Side-chain substitutions in a minibinder directed at ribosomal protein mL53

The target was large ribosomal subunit protein mL53 from Mesangiospermae, or possibly one domain of it: MLKFLSKVKIEFNALDPRTAACMEFLAQCNARTAKESNPSCQLLVKRRTDSFPPQISVTFVNGVEEVFDATSTPAQTIRKMILEKGQQLETEQMFREAGEKWPVIIPEEELRQSFPGTKPRKAEEKKQ

The starting design was a helical minibinder of 64 residues: SEMDRRLIERMKRRMEEAAEVMGREEADRYLEMFKIMIGLAEEEEKLEIFEEAKMFVDMVLARR

Here is the predicted structure of the unmutated complex.
């Protein structure tokens, strides 16, 4: 799940009775396998004290942002939507890059780093 | 670390009271949530999270 994301923000009031999706989603994002799939993904929890509806916000690695209402949507459904969107964006980026580089592409290998989703992020340049 | 461990122990004891009302399985899920939040938080926020966990337990006990 996290391999498509650069940032996850989970925003909710822990005392809100509708925390189930946020609670489960946080556990999935914090799992070792999730962290290993993308160690660069930033996981944030914003604790609220008001009646703000539980919300899950994600930023995909290409910069696209999505906001999910977590009040009634199960975490598994949100996870599925993220996976589908991430795969869709990855496919669209591949076609867009191929189309845009045609016919003016001269140093294609320098741009191939954005080639299909097997490319890890440039984590070694991110100093933590 | 040692403070994190002590906070988690105190949270666990409070959540056991909530477990008698809401059920152990659900209480364990909330306990795990608070532990994750403490692990992600800066030192200053850890006490705030502990206080929120106590308020949560109080809320559960009040709804019996």

The site combined a helical surface of the target (including Thr19, Met23, Leu26, Ala27 and Asn30), strand residues (Phe12, Leu43, Val45 and Arg47) and a loop running from Ala14 to Pro17. The binder's second helix lay across the helical surface and strands, while its third met the loop and Arg47. All structures and binding outcomes described here were computed, and none came from an assay. Each trial altered the working design, meaning the best binder found up to that point.

1. The form of the binder carrying Y30E and M55A was predicted to grip the target far less tightly. In the second helix, Tyr30 had hydrogen-bonded to the target's Thr19 and packed against Met23; in the third, Met55 had covered the target's Leu15. The variant could not be placed reliably. Both substitutions removed nonpolar surface, which may have been the cause, and the starting design was retained.

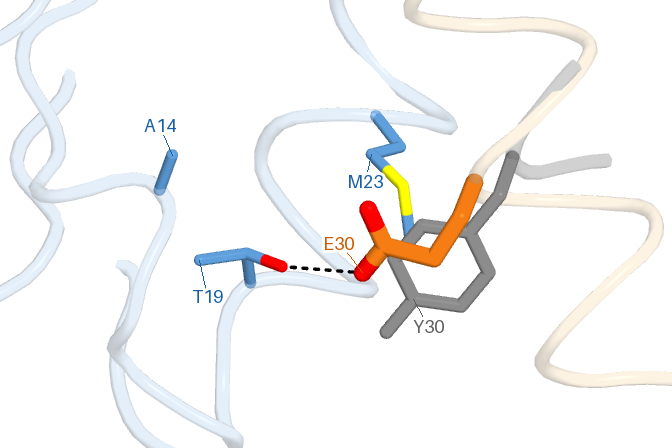
Y30E beside target Ala14, Thr19 and Met23, with the old side chain in gray, the new in orange and the target's residues in blue. Dashes in these pictures mark polar contacts in a single prediction; the discussion ignores those that don't recur across predictions.

2. When Y30V and E45R were made, predicted binding fell sharply, and no dependable arrangement emerged. Valine could not reproduce the tyrosine's hydrogen bond to target Thr19. The binder's Glu45, in the third helix, had only grazed target Arg47, but an arginine there would bring like charges together. Either could have contributed.

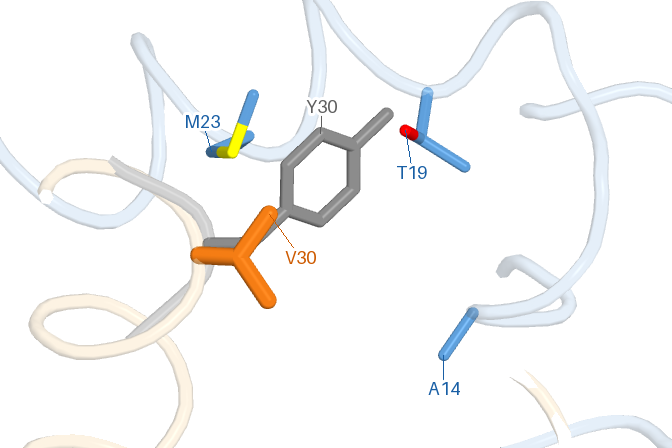
Y30V, overlaid on the earlier pose, with target Ala14, Thr19 and Met23.

3. M37V with L40K was expected to weaken the complex greatly. These second-helix residues had faced the target's strands, Met37 against Val45 and Arg47, and Leu40 against Leu43. The variant's position was uncertain, but shortening one side chain and charging the other plausibly spoiled the fit to a largely hydrophobic patch.

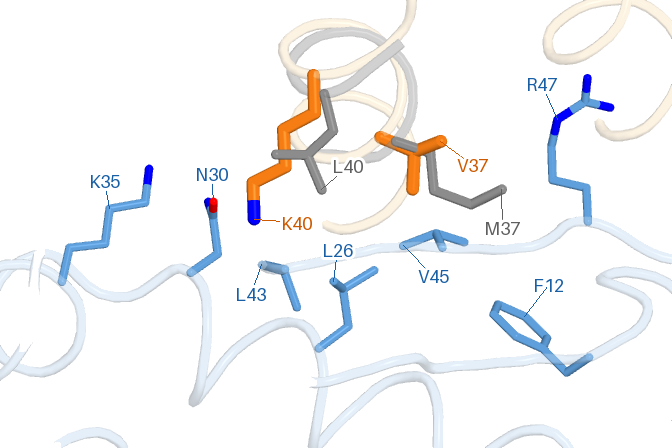
M37V and L40K, overlaid on the earlier pose, near target Leu43, Val45 and Arg47.

4. With I36F and E48D, binding would probably be severely compromised. The binder's Ile36 had nestled among Leu26, Ala27 and Asn30 of the target helix, and its Glu48 had formed a salt bridge with Arg47. No convincing complex was obtained. The aromatic ring may have been too bulky, or the aspartate too short despite keeping the charge.

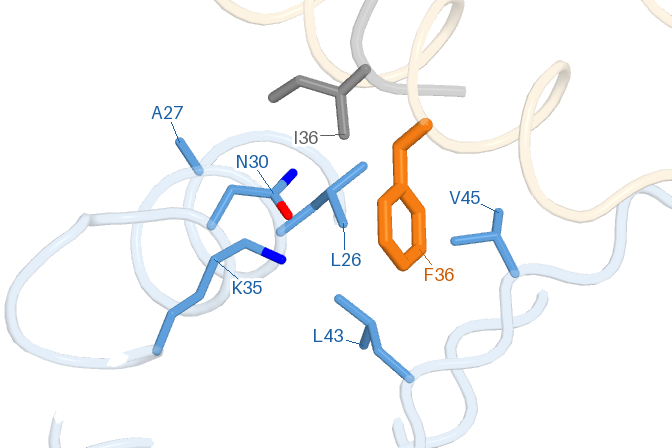
I36F with target Leu26, Ala27 and Asn30.

5. F34R and L40V made the binder a much worse partner in the prediction, with no settled position on the target. Its Phe34 had rested on Ala14 of the target loop. Arginine replaced that ring with a charge, while valine, although still hydrophobic, may not have reached target Leu43 as leucine had.

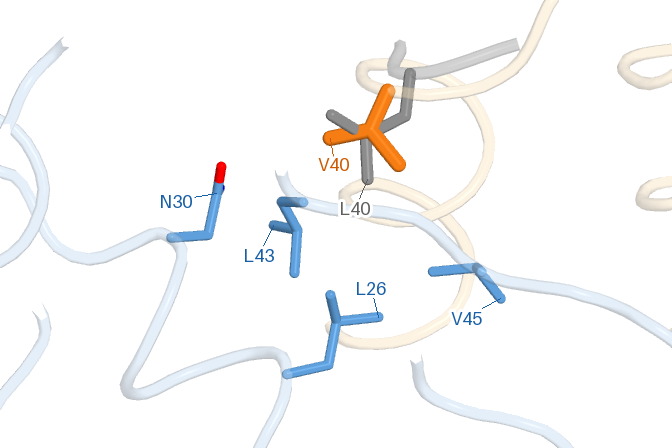
L40V with target Leu26, Leu43 and Val45.

6. The E45Q and E48I form was modelled as holding the target far more weakly, and its placement was unreliable. Both substitutions removed a third-helix carboxylate near target Arg47, including the one at position 48 that had paired with it. Because both acted near the same residue, the result suggested that negative charge mattered there.

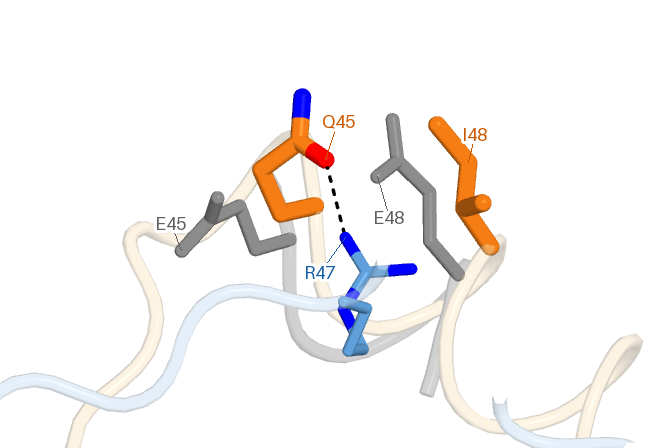
E45Q and E48I with target Arg47.

7. On introducing L40M and M59I, computed binding dropped steeply. The binder's Met40 kept the contact with target Leu43 and added Val45, while Ile59 packed against Leu15, which Met59 had only brushed. Elsewhere, the binder's Met37 gained target Phe12 and its Phe34 lost Ala14. These mostly added contacts did not explain the decline.

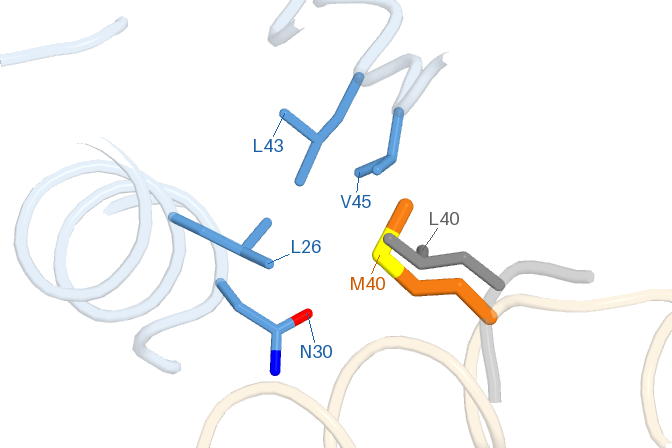
L40M with target Leu26, Leu43 and Val45.

8. F34Q with L40K was expected to destabilize the complex severely, and yielded no credible binding geometry. Two hydrophobic residues of the second helix, previously against target Ala14 and Leu43, became polar. Burying an amide or an amine against such surfaces is generally costly, although lysine at position 40 had again not been tested alone.

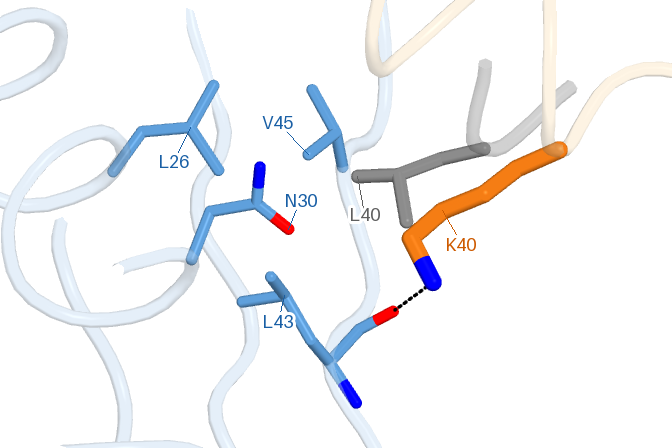
L40K with target Leu26, Asn30 and Leu43.

9. Given F34L and E48D, binding would probably be badly impaired. Both substitutions were conservative, yet the binder could not be located with confidence. Leucine offered less surface to target Ala14, and aspartate had less reach toward Arg47, so preserving chemical class was apparently insufficient at one or both positions. The starting sequence remained the working design.

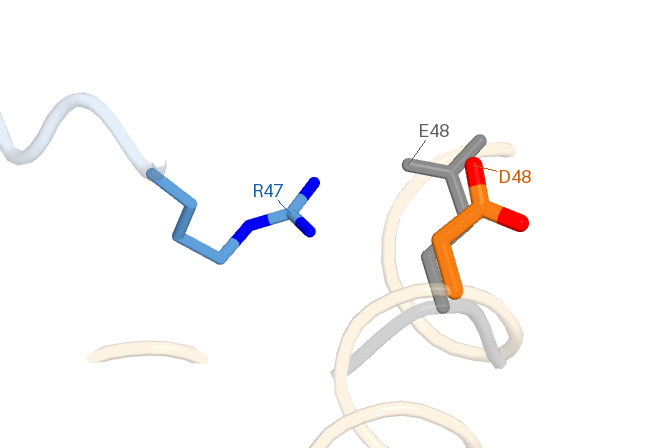
E48D with target Arg47.

10. Y30R and M33A made the binder engage the target better in the prediction. Arg30 preserved the hydrogen bond to target Thr19 but gave up the packing on Met23, while Ala33 kept Met23 and released Phe12. The binder's Met37 now reached Phe12 in place of Arg47, its Arg29 formed a salt bridge with target Glu24, and its Phe34 left Ala14. A smaller residue at 33 may have let the helix settle differently, though neither substitution could be credited alone. Both were carried forward.

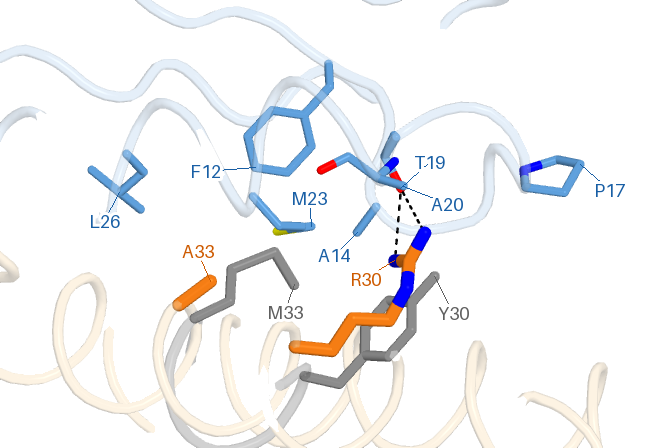
Y30R and M33A with target Phe12, Thr19 and Met23.

11. The form bearing E26F and I49Y was predicted to hold the target much less firmly. The binder's Glu26 had scarcely met target Ala20, whereas its Ile49 had packed against Arg47. With no trustworthy model of the complex, crowding by either new ring was only a possible explanation.

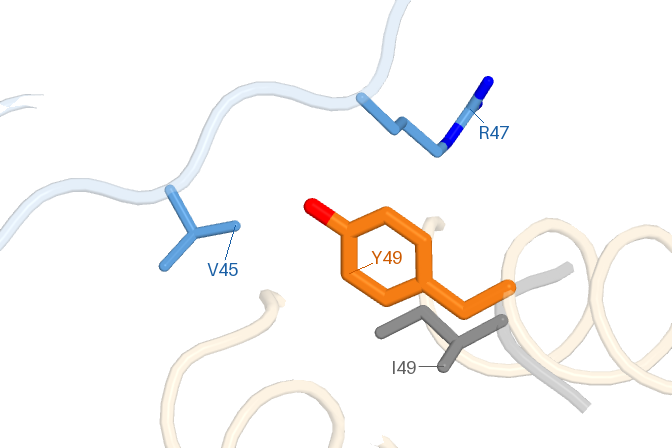
I49Y with target Val45 and Arg47.

12. When E45Q and E48G were introduced, predicted binding declined heavily and the binder's position became uncertain. As in trial 6, two acids near target Arg47 were removed, and glycine could also have loosened the third helix. The similar outcome on a different background strengthened the case for negative charge there.

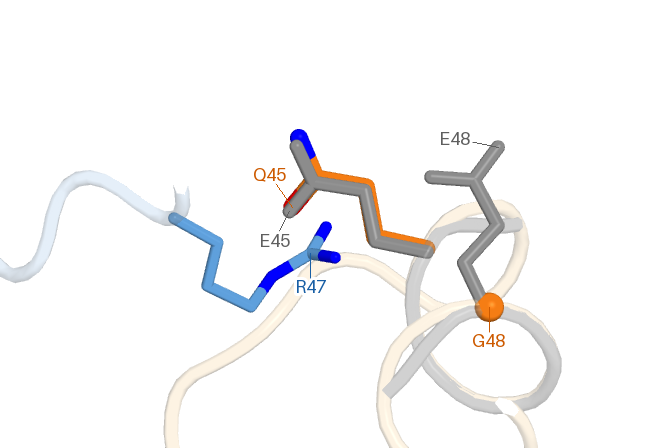
E48G and E45Q, overlaid on the earlier pose, with target Arg47.

13. E32K with F56Y was expected to strengthen the complex. Lys32, in the second helix, packed against target Ala27, which the glutamate had hardly reached, perhaps because lysine has a longer aliphatic stem. Tyr56, in the third, retained the phenylalanine's contacts with target Leu15 and Pro17. The binder's Arg29 gained Ala20 but lost its salt bridge to Glu24, and its Glu52 lost packing against Ala14 and Arg47. This mixed exchange did not identify the source of the gain, and both substitutions entered the working design.

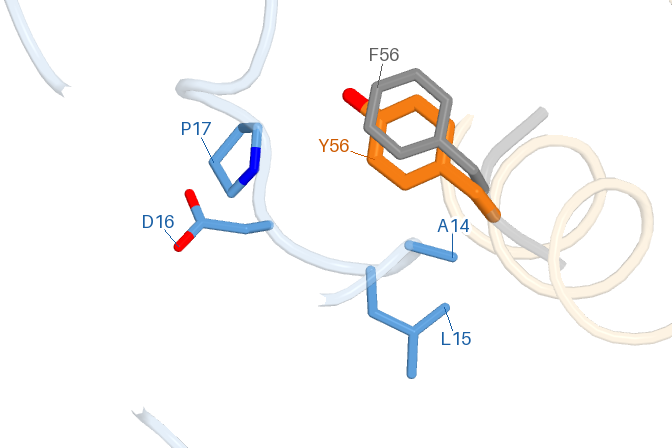
F56Y with target Ala14, Leu15, Asp16 and Pro17.

14. With A33V and I36V, binding would probably suffer greatly, and no well-defined complex was found. The binder's Ala33 had sat against target Met23, where a branched side chain might have been awkward. Valine at 36 removed a carbon from the residue facing target Leu26, Ala27 and Asn30, possibly leaving a gap.

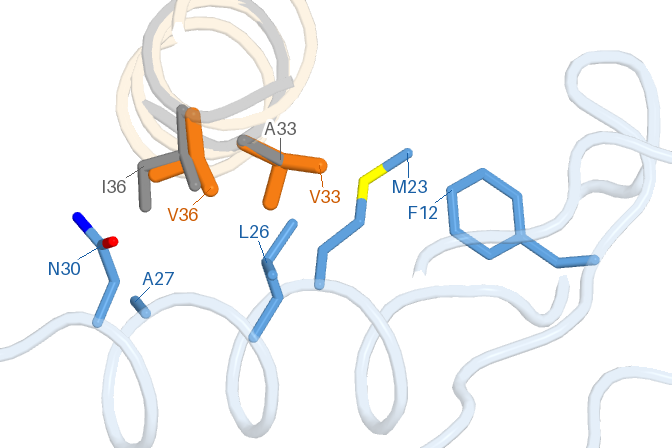
I36V and A33V, overlaid on the earlier pose, with target Met23, Leu26, Ala27 and Asn30.

15. G39E and A53F made the binder a better partner in the prediction. Neither position had previously kept a steady contact. Phe53, in the third helix, now packed against target Ala14 and Met23, while Glu39, in the second, lightly met Asn30 and Lys35. The binder's Arg30 gained a hydrogen bond to the Ala14 backbone, and its Met37 added Leu26 and regained Arg47. The ring may have filled vacant hydrophobic space, and replacing glycine may have steadied the helix. Both were kept.

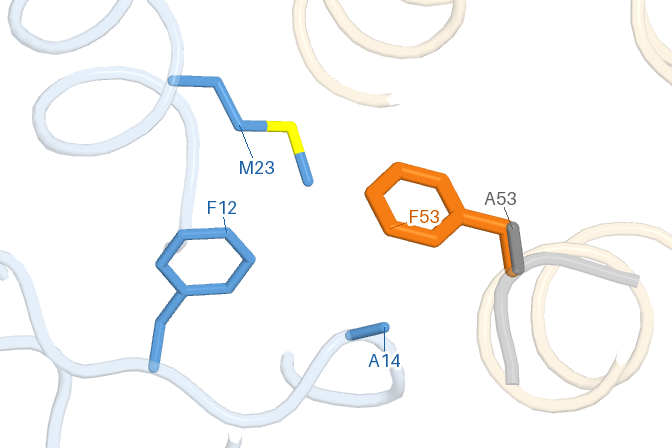
A53F with target Phe12, Ala14 and Met23.

16. The R29E and R30Y form was computed to grip the target far less tightly. The binder's Arg29 had lain along target Ala20, Met23 and Glu24, whereas Glu29 lost that packing and brought a like charge close to Glu24. Tyr30 kept Met23 and the hydrogen bond to the Ala14 backbone, but lost the bonds to Thr19 and the Asp16 backbone. A salt bridge between binder Glu45 and target Arg47 also disappeared. Repulsion and lost hydrogen bonds were both plausible causes.

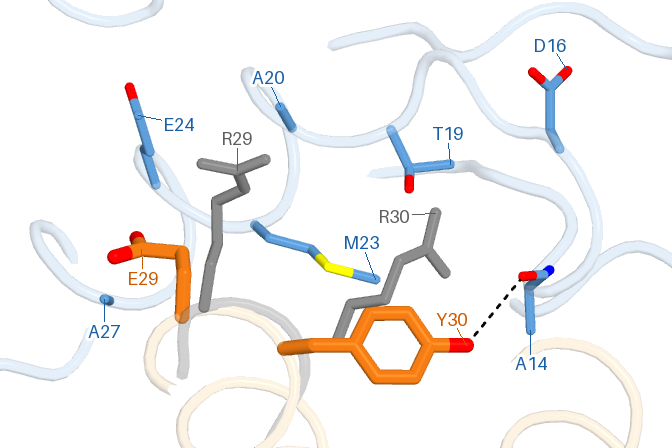
R30Y and R29E with target Ala14, Asp16, Thr19, Met23 and Glu24.

17. Once L40A and E52M were made, predicted binding fell markedly, leaving no secure placement. Alanine removed most of the side chain that had covered target Leu43. The binder's Glu52 had both packed against Arg47 and paired with its charge, and methionine could at best supply the packing.

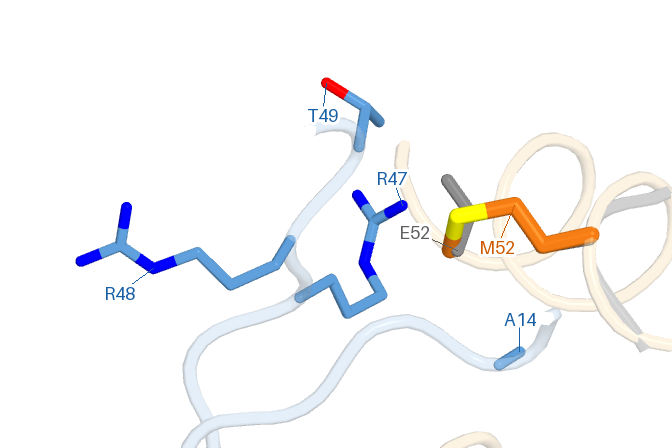
E52M, overlaid on the earlier pose, with target Ala14, Arg47 and Thr49.

18. A33F with E39G was expected to weaken the complex substantially. Phe33 touched target Phe12 and Leu26 as well as Met23, while Gly39 gave up the light contacts with Asn30 and Lys35. The binder's Arg29 lost Ala20, and its Arg30 lost both backbone hydrogen bonds to the target loop. The ring may have displaced the helix, although the restored glycine could also have contributed.

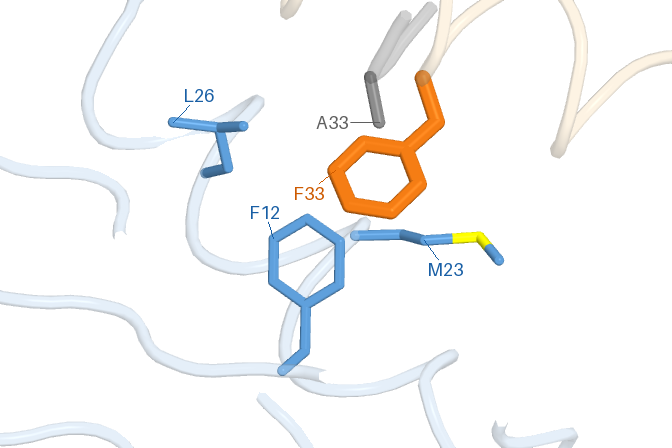
A33F with target Phe12, Met23 and Leu26.

The best design overall was that of trial 15, which carried Y30R, E32K, M33A, G39E, A53F and F56Y. It was predicted to bind far better than the starting design, with a confidently modelled interface.

Its sequence was: SEMDRRLIERMKRRMEEAAEVMGREEADRRLKAFKIMIELAEEEEKLEIFEEFKMYVDMVLARR

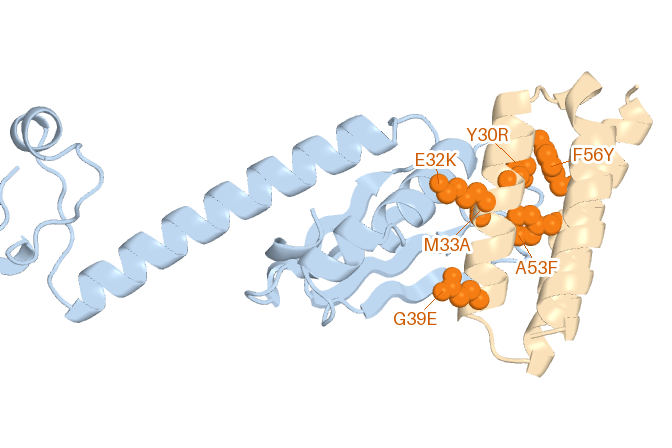
The final complex, with the target in pale blue, the binder in pale orange and side chains that differ from the start as orange spheres.

Because substitutions were always paired, preferences at single positions remained inferences. The predictions favored a hydrophobic core on the binder's second helix: Ile36 against target Leu26, Ala27 and Asn30, Met37 across Phe12, Leu26, Val45 and Arg47, and Leu40 against Leu43. A small alanine at 33 suited Met23. Nearby, they favored long basic side chains, with Arg29 beside target Glu24, Lys32 over Ala27, and Arg30 donating hydrogen bonds to Thr19 and the loop backbone.

On the third helix, the predictions favored glutamates at 45, 48 and 52 around target Arg47, with Ile49 packed against it. They also favored an aromatic ring at 53 against Ala14 and Met23, and Met55 and Tyr56 over Leu15, the tyrosine extending to Pro17. The changes to avoid, on this evidence, were removing or shortening the acids around Arg47, placing an acid beside Glu24, enlarging Ala33, and resizing or charging the hydrophobic core, including the binder's Phe34. Additional contacts alone did not ensure better predicted binding.